# Fitting a nanobody to a RelE/ParE family toxin

How does a protein grip a surface where oily side chains lie among charged ones? Covering nonpolar groups is usually favorable, but stripping water from the charges beside them has a cost. That is the problem posed by this site, formed from helices and strands, on a type II toxin-antitoxin system RelE/ParE family toxin from Bacillota.

The target sequence is: MCYEVIPTDKFISDLKFYINKRKYKHIDDDVDIVVEQLEKGVLVGDTINDIKLPNGEDAFKARAKNTDTRVGQSNGYRIIYYVIQNEKTIFLLTVYYKKDDNRIPSKNEIIEIINEFYS

The starting nanobody (VHH) is: QLQLVESGGGLVQAGGSLRLSCTASGFAWLMGWFRQGPGKEREFVASIAFLGSRTNYADSVKGRFTISRDNAKNTLYLQMNSLKSEDTAVYYCAANDEAYGEYGLPEGTVKYWGKGTRVTVSS

The predicted pose of the binder on its target:
């Protein structure tokens, strides 16, 4: 079973930031490990509590290692994604490095990103 | 502004192989190759996205050409095998740095172009 995995402009902007401003040149490989699982329909990570969406849909937080800072999944990147199961579509909403406090999104920011796609 | 520099063009006999390279000065979400043969309009050859190795090919090159990229080096490649005389063209590197969604690279959406590299396939 295959899912279409579509990055948002915010997700692309996050990648650009980490590559250009933090010099994390291996973020593509680190993130792609998660994307490959999502394309197969393996919904890795945990649901994000307290986000209420139409039709009972869920947002998820997946974990990835950060090869450039030499940390595993527990201390690496977080990938926020949103699943529309009846369309077999996944939107990559944002990615952040857990140890980069200034870039950790709030739940309200995640909801805003999701609402832009429903609007 | 994103700079694109192609290399690897040259003269090759029909049936031969050639590998083109394009180095970008920074991040590009979508990259691809176009070509313009003598007396023809520029046409799409192949494209590749930053993640997932998602590729698209023109029907005329499927099975013979392989697009790839090395994101650590900001470098795009086109491996051309089983070359034919109709592959003779100037090959242009193309890129976008902000788009998402469709994994094609329509010519009208291209933001950055290289100067091109000439490929001549002799019979």
């Amino acid at each position: 079973m295959c899912y279409e995995v579509i990055p948002t402009d915010k997700f692309i902007s996050d990648l650009k930031f980490y590559i250009n401003k933090r010099k994390y040149k291996h973020i593509d490989d680190d993130v792609d490990i998660v994307v490959e699982q999502l394309e197969k329909g393996v919904l890795v990570g945990d649901t994000i509590n307290d986000i209420k969406l139409p039709n009972g849909e869920d947002a998820f937080k997946a974990r990835a290692k950060n090869t450039d800072t030499r940390v595993g999944q527990s201390n690496g990147y977080r990938i926020i994604y949103y699943v529309i199961q009846n369309e077999k579509t996944i939107f990559l909403l944002t990615v952040y490095y857990k140890k980069d406090d200034n870039r950790i999104p709030s739940k309200n920011e995640i909801i805003e990103i999701i609402n832009e796609f429903y609007s | 502004q994103l700079q694109l520099v192609e290399s690897g063009g040259g003269l090759v006999q029909a049936g031969g192989s050639l590998r083109l390279s394009c180095t970008a000065s920074g991040f590009a979400w979508l990259m691809g190759w176009f070509r313009q043969g003598p007396g023809k309009e520029r046409e799409f050859v192949a494209s590749i996205a930053f993640l997932g190795s998602r590729t698209n090919y023109a029907d005329s090159v499927k099975g013979r050409f392989t697009i790839s990229r090395d994101n650590a080096k900001n470098t795009l490649y086109l491996q051309m095998n089983s070359l034919k005389s109709e592959d003779t063209a100037v090959y242009y590197c193309a890129a976008n740095d902000e788009a998402y969604g469709e994994y094609g690279l329509p010519e009208g959406t291209v933001k950055y172009w290289g100067k091109g590299t000439r490929v001549t396939v002799s019979s």

All structures and binding outcomes here are computed, and none is measured. Residues are numbered sequentially along each chain, without an antibody numbering scheme. Each step makes one or more mutations in the incumbent, the best binder so far, and is judged against it.

## The acidic side of the site

What does Phe50 to Arg do to the binder's recognition of the target? Predicted recognition suffers greatly, and the starting design remains the incumbent.

The binder's Phe50 rests against Leu15, Ile19 and Asp28 on the target's helices. With arginine there, the binder cannot be placed reliably, so there are no new contacts to inspect. Losing a ring that covers two nonpolar residues plausibly costs more than the charge repays in this sequence.

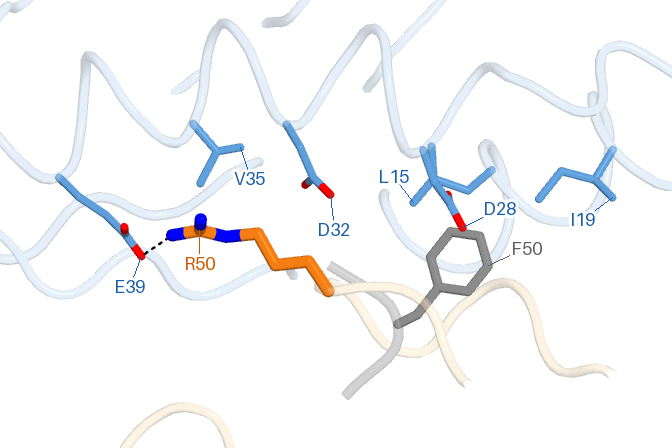
Phe50 to Arg is shown with the old side chain in gray, the new one in orange, and target residues including Leu15, Ile19 and Asp28 in blue. These views use one predicted model apiece and draw its polar contacts as dashes; the text counts only contacts that most of the models share.

Would a variant with Phe50 to Arg, Gly52 to Arg and Glu98 to Tyr be preferred over the incumbent? Yes, it is predicted to bind better, and all three mutations carry forward.

The binder's Arg50 gives up the target's Leu15 and Ile19 but forms a salt bridge with Asp28. Where Gly52 has no steady contact, Arg52 lies along the target's Asp32, Val35, Glu36 and Glu39, pairing with both glutamates and making a backbone hydrogen bond to Asp32. Binder position 98 only grazes the target before and after. Two links disappear: the hydrogen bond from the binder's Asn71 to target Asp28, and the salt bridge from its Asp97 to target Lys16.

Since Arg50 fares badly alone, its effect depends on its companions. The contacts suggest Arg52 as the main help, although this step does not isolate it.

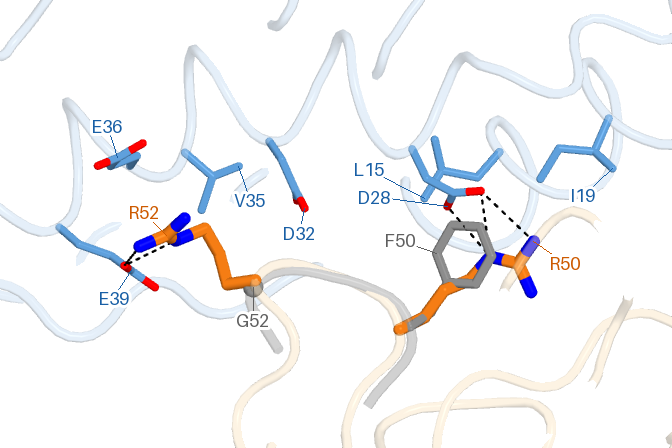
Gly52 to Arg and Phe50 to Arg are shown with target residues including Asp28, Asp32, Glu36 and Glu39.

How would binding shift if the binder took on Arg54 to Leu? It is expected to weaken sharply, so the incumbent stays.

The binder's Arg54 touches the target's Met1 and forms salt bridges with Glu4 and Glu39. Leucine merely leans on Glu39. The pose also moves, separating the binder's Phe27 from target Leu15 and its Arg52 from target Asp32. The charge pairing probably helps hold the whole nanobody in register.

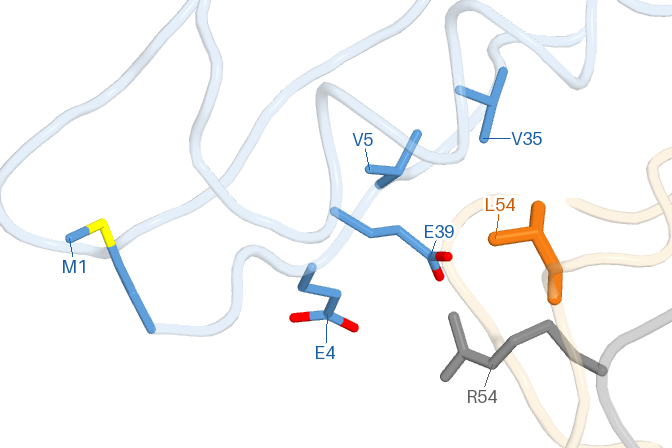
Arg54 to Leu is shown with target residues including Met1, Glu4 and Glu39.

What effect does Arg52 to Lys have on recognition? Modelled recognition suffers, and Arg52 is kept.

Lysine only brushes the target's Asp32, losing arginine's salt bridges, hydrogen bond and broad contact with the helix. The binder's Leu51 gains contact with target Val35, and its Arg54 gains a hydrogen bond to the backbone of target Val5, but these do not compensate. Positive charge alone seems insufficient: arginine's longer reach and flat guanidinium group may let it span several acids at once.

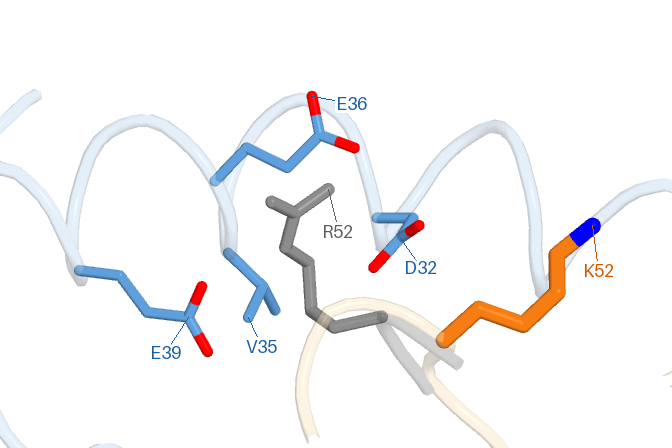
Arg52 to Lys is shown with the target's Asp32, Val35, Glu36 and Glu39.

## Around the target's Pro7 and Ile12

Would Trp29 to Phe, Tyr100 to Gly and Gly104 to Val together be preferred for engaging the target? Yes, the variant is computed to bind better and becomes the incumbent.

The binder's Phe29 keeps tryptophan's contacts with target Pro7 and Ile12 but no longer reaches Leu15. Binder positions 100 and 104 make no lasting contact in either form, and Leu51 loses its contact with target Val31. The contacts do not explain the gain, and no single mutation can take the credit.

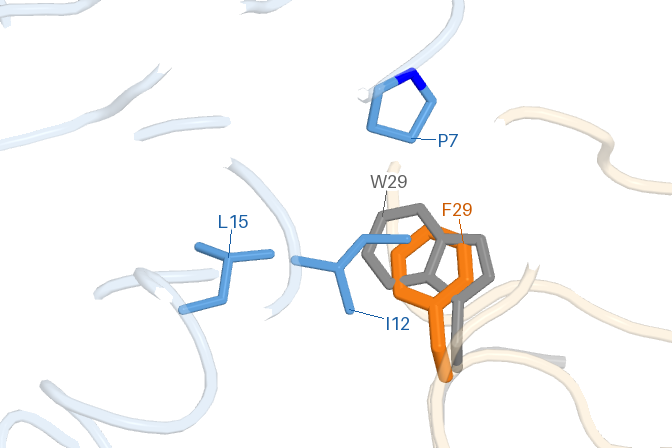
Trp29 to Phe is shown with the target's Pro7, Ile12 and Leu15.

How would binding change with Gly100 to Ala? It is predicted to stay about the same, and the incumbent keeps its glycine.

Glycine has no steady partner on the target, and alanine's added methyl group only skims target Asp9. So marginal a contact fits the neutral outcome.

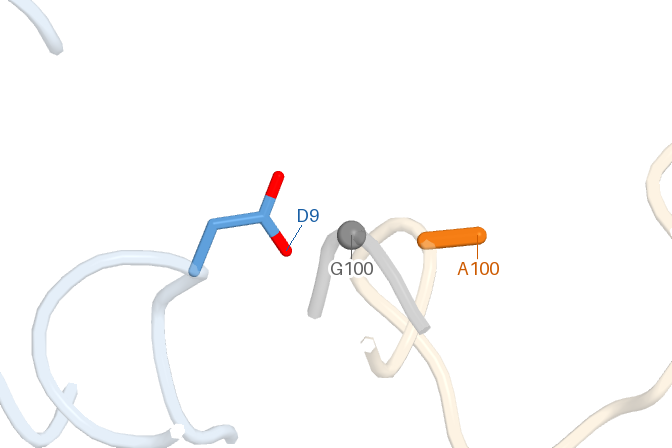
Gly100 to Ala is shown with the target's Asp9.

How does Ala99 to Leu affect recognition of the target? Predicted recognition improves, and Leu99 joins the incumbent.

The binder's Ala99 scarcely reaches target Ile12, whereas leucine settles against Pro7. Proline's ring offers a nonpolar surface, and the longer side chain probably helps by covering more of it. Because this mutation comes alone, the gain can be assigned to it.

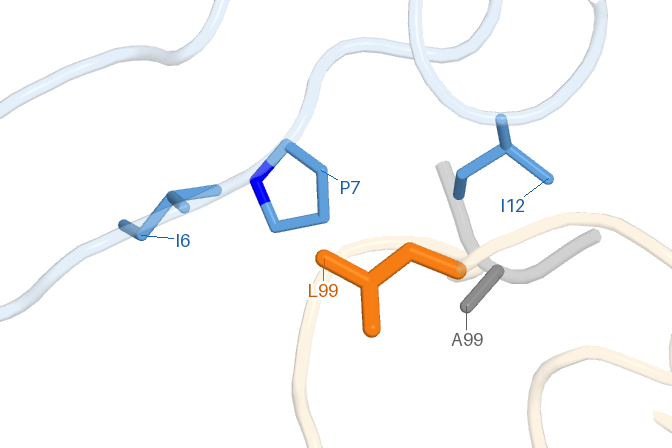
Ala99 to Leu is shown with the target's Ile6, Pro7 and Ile12.

## The binder's loop from Arg50 to Arg54 and its neighbors

Would a variant with Arg50 to Lys, Leu51 to His and Arg54 to His be preferred? No, the incumbent is predicted to bind far better.

In the incumbent, Arg50 pairs with target Asp28, Leu51 sits against target Pro7 and Val35, and Arg54 pairs with target Glu4. The variant has no dependable pose. Histidine is more polar than leucine and mostly uncharged at neutral pH, so both packing and charge pairing may suffer, though the three effects cannot be separated.

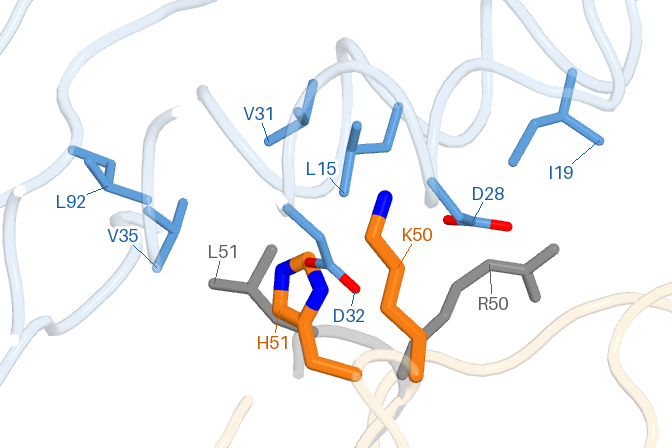
Leu51 to His and Arg50 to Lys are laid onto the earlier design's pose, with target residues including Asp28, Val31 and Val35.

How would binding shift with Ala28 to Ile, Arg50 to Asp and Arg54 to Ser? It is expected to weaken greatly, and none of these is kept.

The binder's Ala28 has no steady contact, but the two arginines supply salt bridges to the target's Asp28 and Glu4. No trustworthy arrangement emerges for the variant. A likely reason is that it removes both positive charges and presents a negative one to an acidic surface.

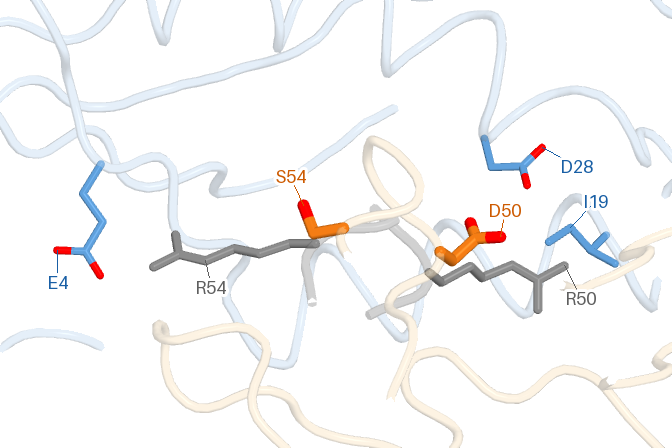
Arg50 to Asp and Arg54 to Ser are shown with the target's Glu4, Ile19 and Asp28.

What do Phe27 to Gln, Leu51 to Trp and Tyr103 to Met do to recognition? Computed recognition suffers badly, leaving the incumbent in place.

The binder's Phe27 covers Ile12, Leu15, Lys16 and Ile19 along a target helix. Its Leu51 meets target Pro7 and Val35, and its Tyr103 hydrogen bonds to the backbone of target Val5. How the variant would sit is uncertain. Glutamine may cover the helix poorly, tryptophan may crowd the interface, and methionine lacks tyrosine's ring and hydroxyl; any of these could contribute.

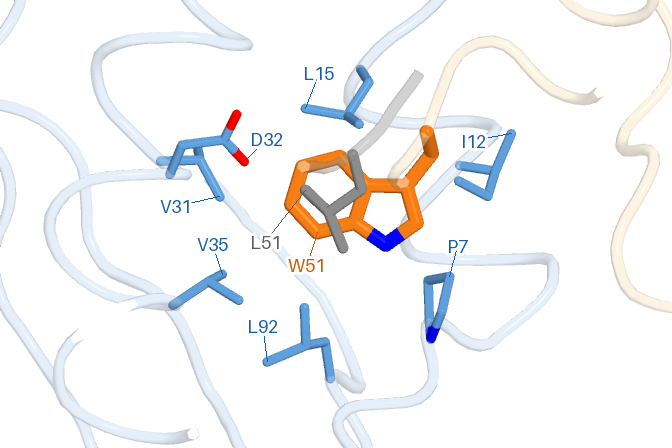
Leu51 to Trp is shown with target residues including Pro7, Val31, Val35 and Leu92.

Would Phe29 to Ile, Arg50 to Asp and Glu107 to Pro give a preferable binder? No, the incumbent is modelled to bind much better.

The incumbent's Phe29 lies against target Pro7 and Ile12, its Arg50 pairs with target Asp28, and its Glu107 has no regular contact. The variant finds no convincing position. Repulsion between the binder's Asp50 and the target's Asp28 is again plausible, but the lost ring or a loop constrained by proline could also matter.

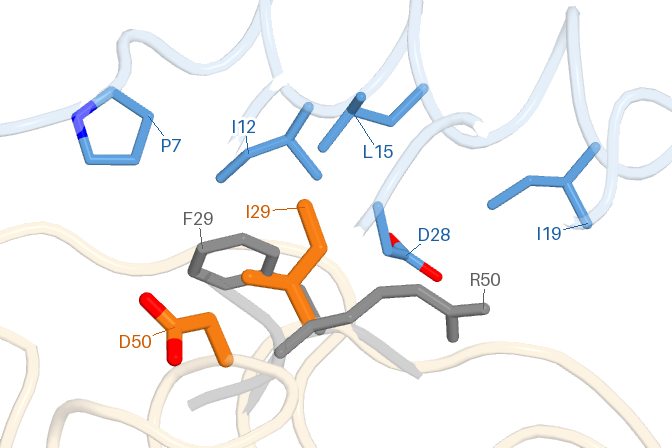
Phe29 to Ile and Arg50 to Asp are laid onto the earlier design's pose, with target residues including Pro7, Ile12 and Asp28.

How would binding respond to Arg50 to Phe, Glu102 to Gly and Pro106 to Glu? It is predicted to fall steeply, so the incumbent stands.

Of these binder residues, only Arg50 steadily engages the target, through Asp28, and the variant cannot be positioned with confidence. The missing salt bridge is one suspect. However, phenylalanine serves at this position in the starting design, and adding a glycine while removing a proline could loosen the binder's long third loop.

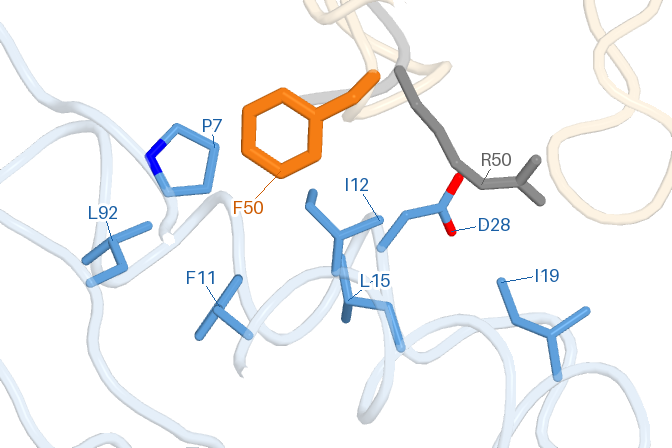
Arg50 to Phe is shown with target residues including Leu15, Ile19 and Asp28.

What happens to recognition with Leu51 to Met, Arg54 to His and Asp97 to Tyr? It suffers severely in the prediction, and the mutations are dropped.

This step alters the binder residue touching target Pro7 and Val35, and removes the charged partners of target Glu4 and Lys16, since the incumbent's Asp97 is again paired with that lysine. No reliable complex results. Losing the salt bridges is a reasonable explanation, although methionine's share remains unknown.

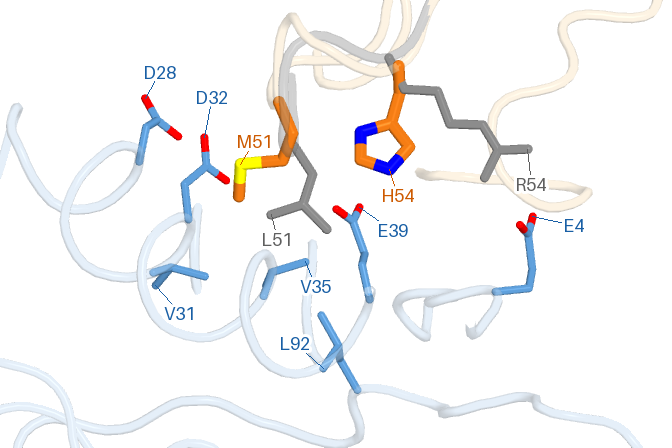
Leu51 to Met and Arg54 to His are laid onto the earlier design's pose, with target residues including Glu4, Val35 and Glu39.

## The target's strand and adjoining helices

Would the Tyr103 to Asp variant be preferred over the incumbent? No, the incumbent is expected to bind far better.

The binder's Tyr103 hydrogen bonds to the backbone of target Val5. Aspartate loses that bond and puts a negative charge near target Glu4. The binder's Arg54 also loses Glu4, its Leu51 loses Val35 and its Leu99 loses Pro7, while its Asn71 gains contact with target Asp28. The lost bond and the repulsion appear to unsettle contacts well beyond the mutation.

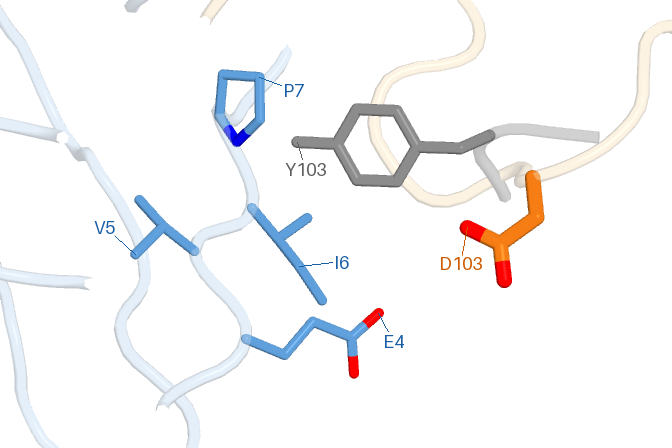
Tyr103 to Asp is shown with the target's Glu4, Val5, Ile6 and Pro7.

How would binding shift if the binder took on Phe29 to Trp, Arg50 to Phe and Leu99 to Ala? It is predicted to weaken greatly, and the incumbent is retained.

All three restore starting residues. The binder's Trp29 still meets target Pro7 and Ile12, Phe50 trades target Asp28 for Leu15 and Ile19, and Ala99 lets go of target Pro7. The pose moves, giving the binder's Arg52 a salt bridge to target Asp28 and its Arg54 bridges to Asp32 and Glu39. Meanwhile its Phe27 loses target Ile19, Leu51 loses Pro7, and Arg52 loses the backbone hydrogen bond to Asp32. New salt bridges, it seems, need not make up for lost packing and a changed fit.

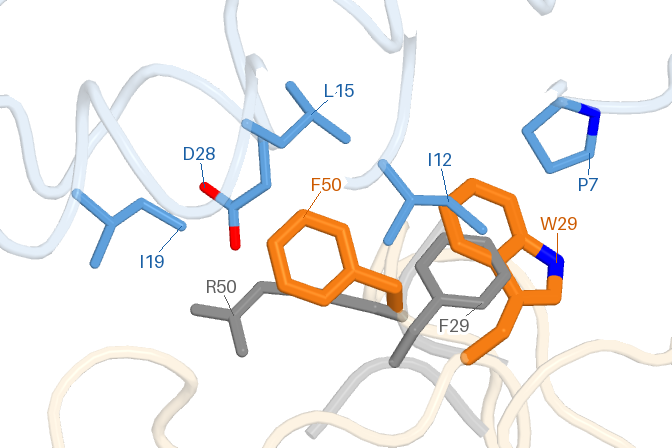
Phe29 to Trp and Arg50 to Phe are shown with the target's Pro7, Ile12, Leu15, Ile19 and Asp28.

## The whole interface

The best design overall is the incumbent established by Ala99 to Leu. It also carries Trp29 to Phe, Phe50 to Arg, Gly52 to Arg, Glu98 to Tyr, Tyr100 to Gly and Gly104 to Val. It is predicted to bind far better than the start, and its interface is modelled with confidence.

Its sequence is: QLQLVESGGGLVQAGGSLRLSCTASGFAFLMGWFRQGPGKEREFVASIARLRSRTNYADSVKGRFTISRDNAKNTLYLQMNSLKSEDTAVYYCAANDYLGGEYVLPEGTVKYWGKGTRVTVSS

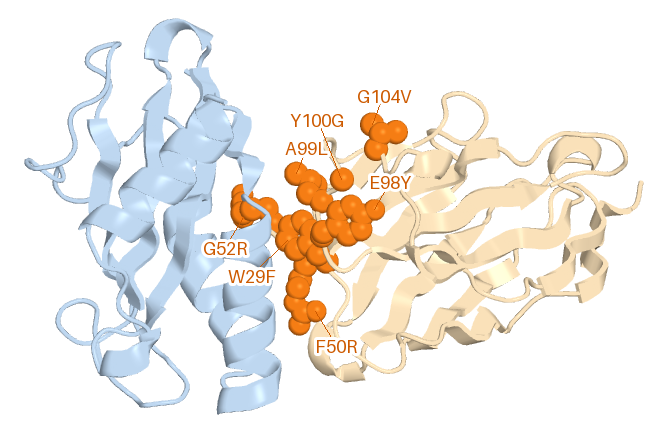
The whole final complex is shown with the target in pale blue, the binder in pale orange, and side chains that differ from the start as orange spheres.

The predictions favor arginines facing the target's acids. The clearest cases are binder position 52, along the helix from Asp32 to Glu39, and position 54, opposite Glu4. Arg50 pairs with target Asp28, but is favored only in combination with other mutations.

They also favor nonpolar cover: the binder's Phe27 along the helix from Ile12 to Ile19, and its Phe29, Leu51 and Leu99 around target Pro7. Of these, only Leu99 is tested alone. The binder's Tyr103 adds a hydrogen bond to the strand backbone, and its Asp97 offers a negative charge to target Lys16.

The predictions argue against lysine at binder position 52, leucine at 54 and aspartate at 103, and, less directly, against aspartate at 50. They also disfavor replacing several established contacts at once, even where a shifted pose offers new salt bridges.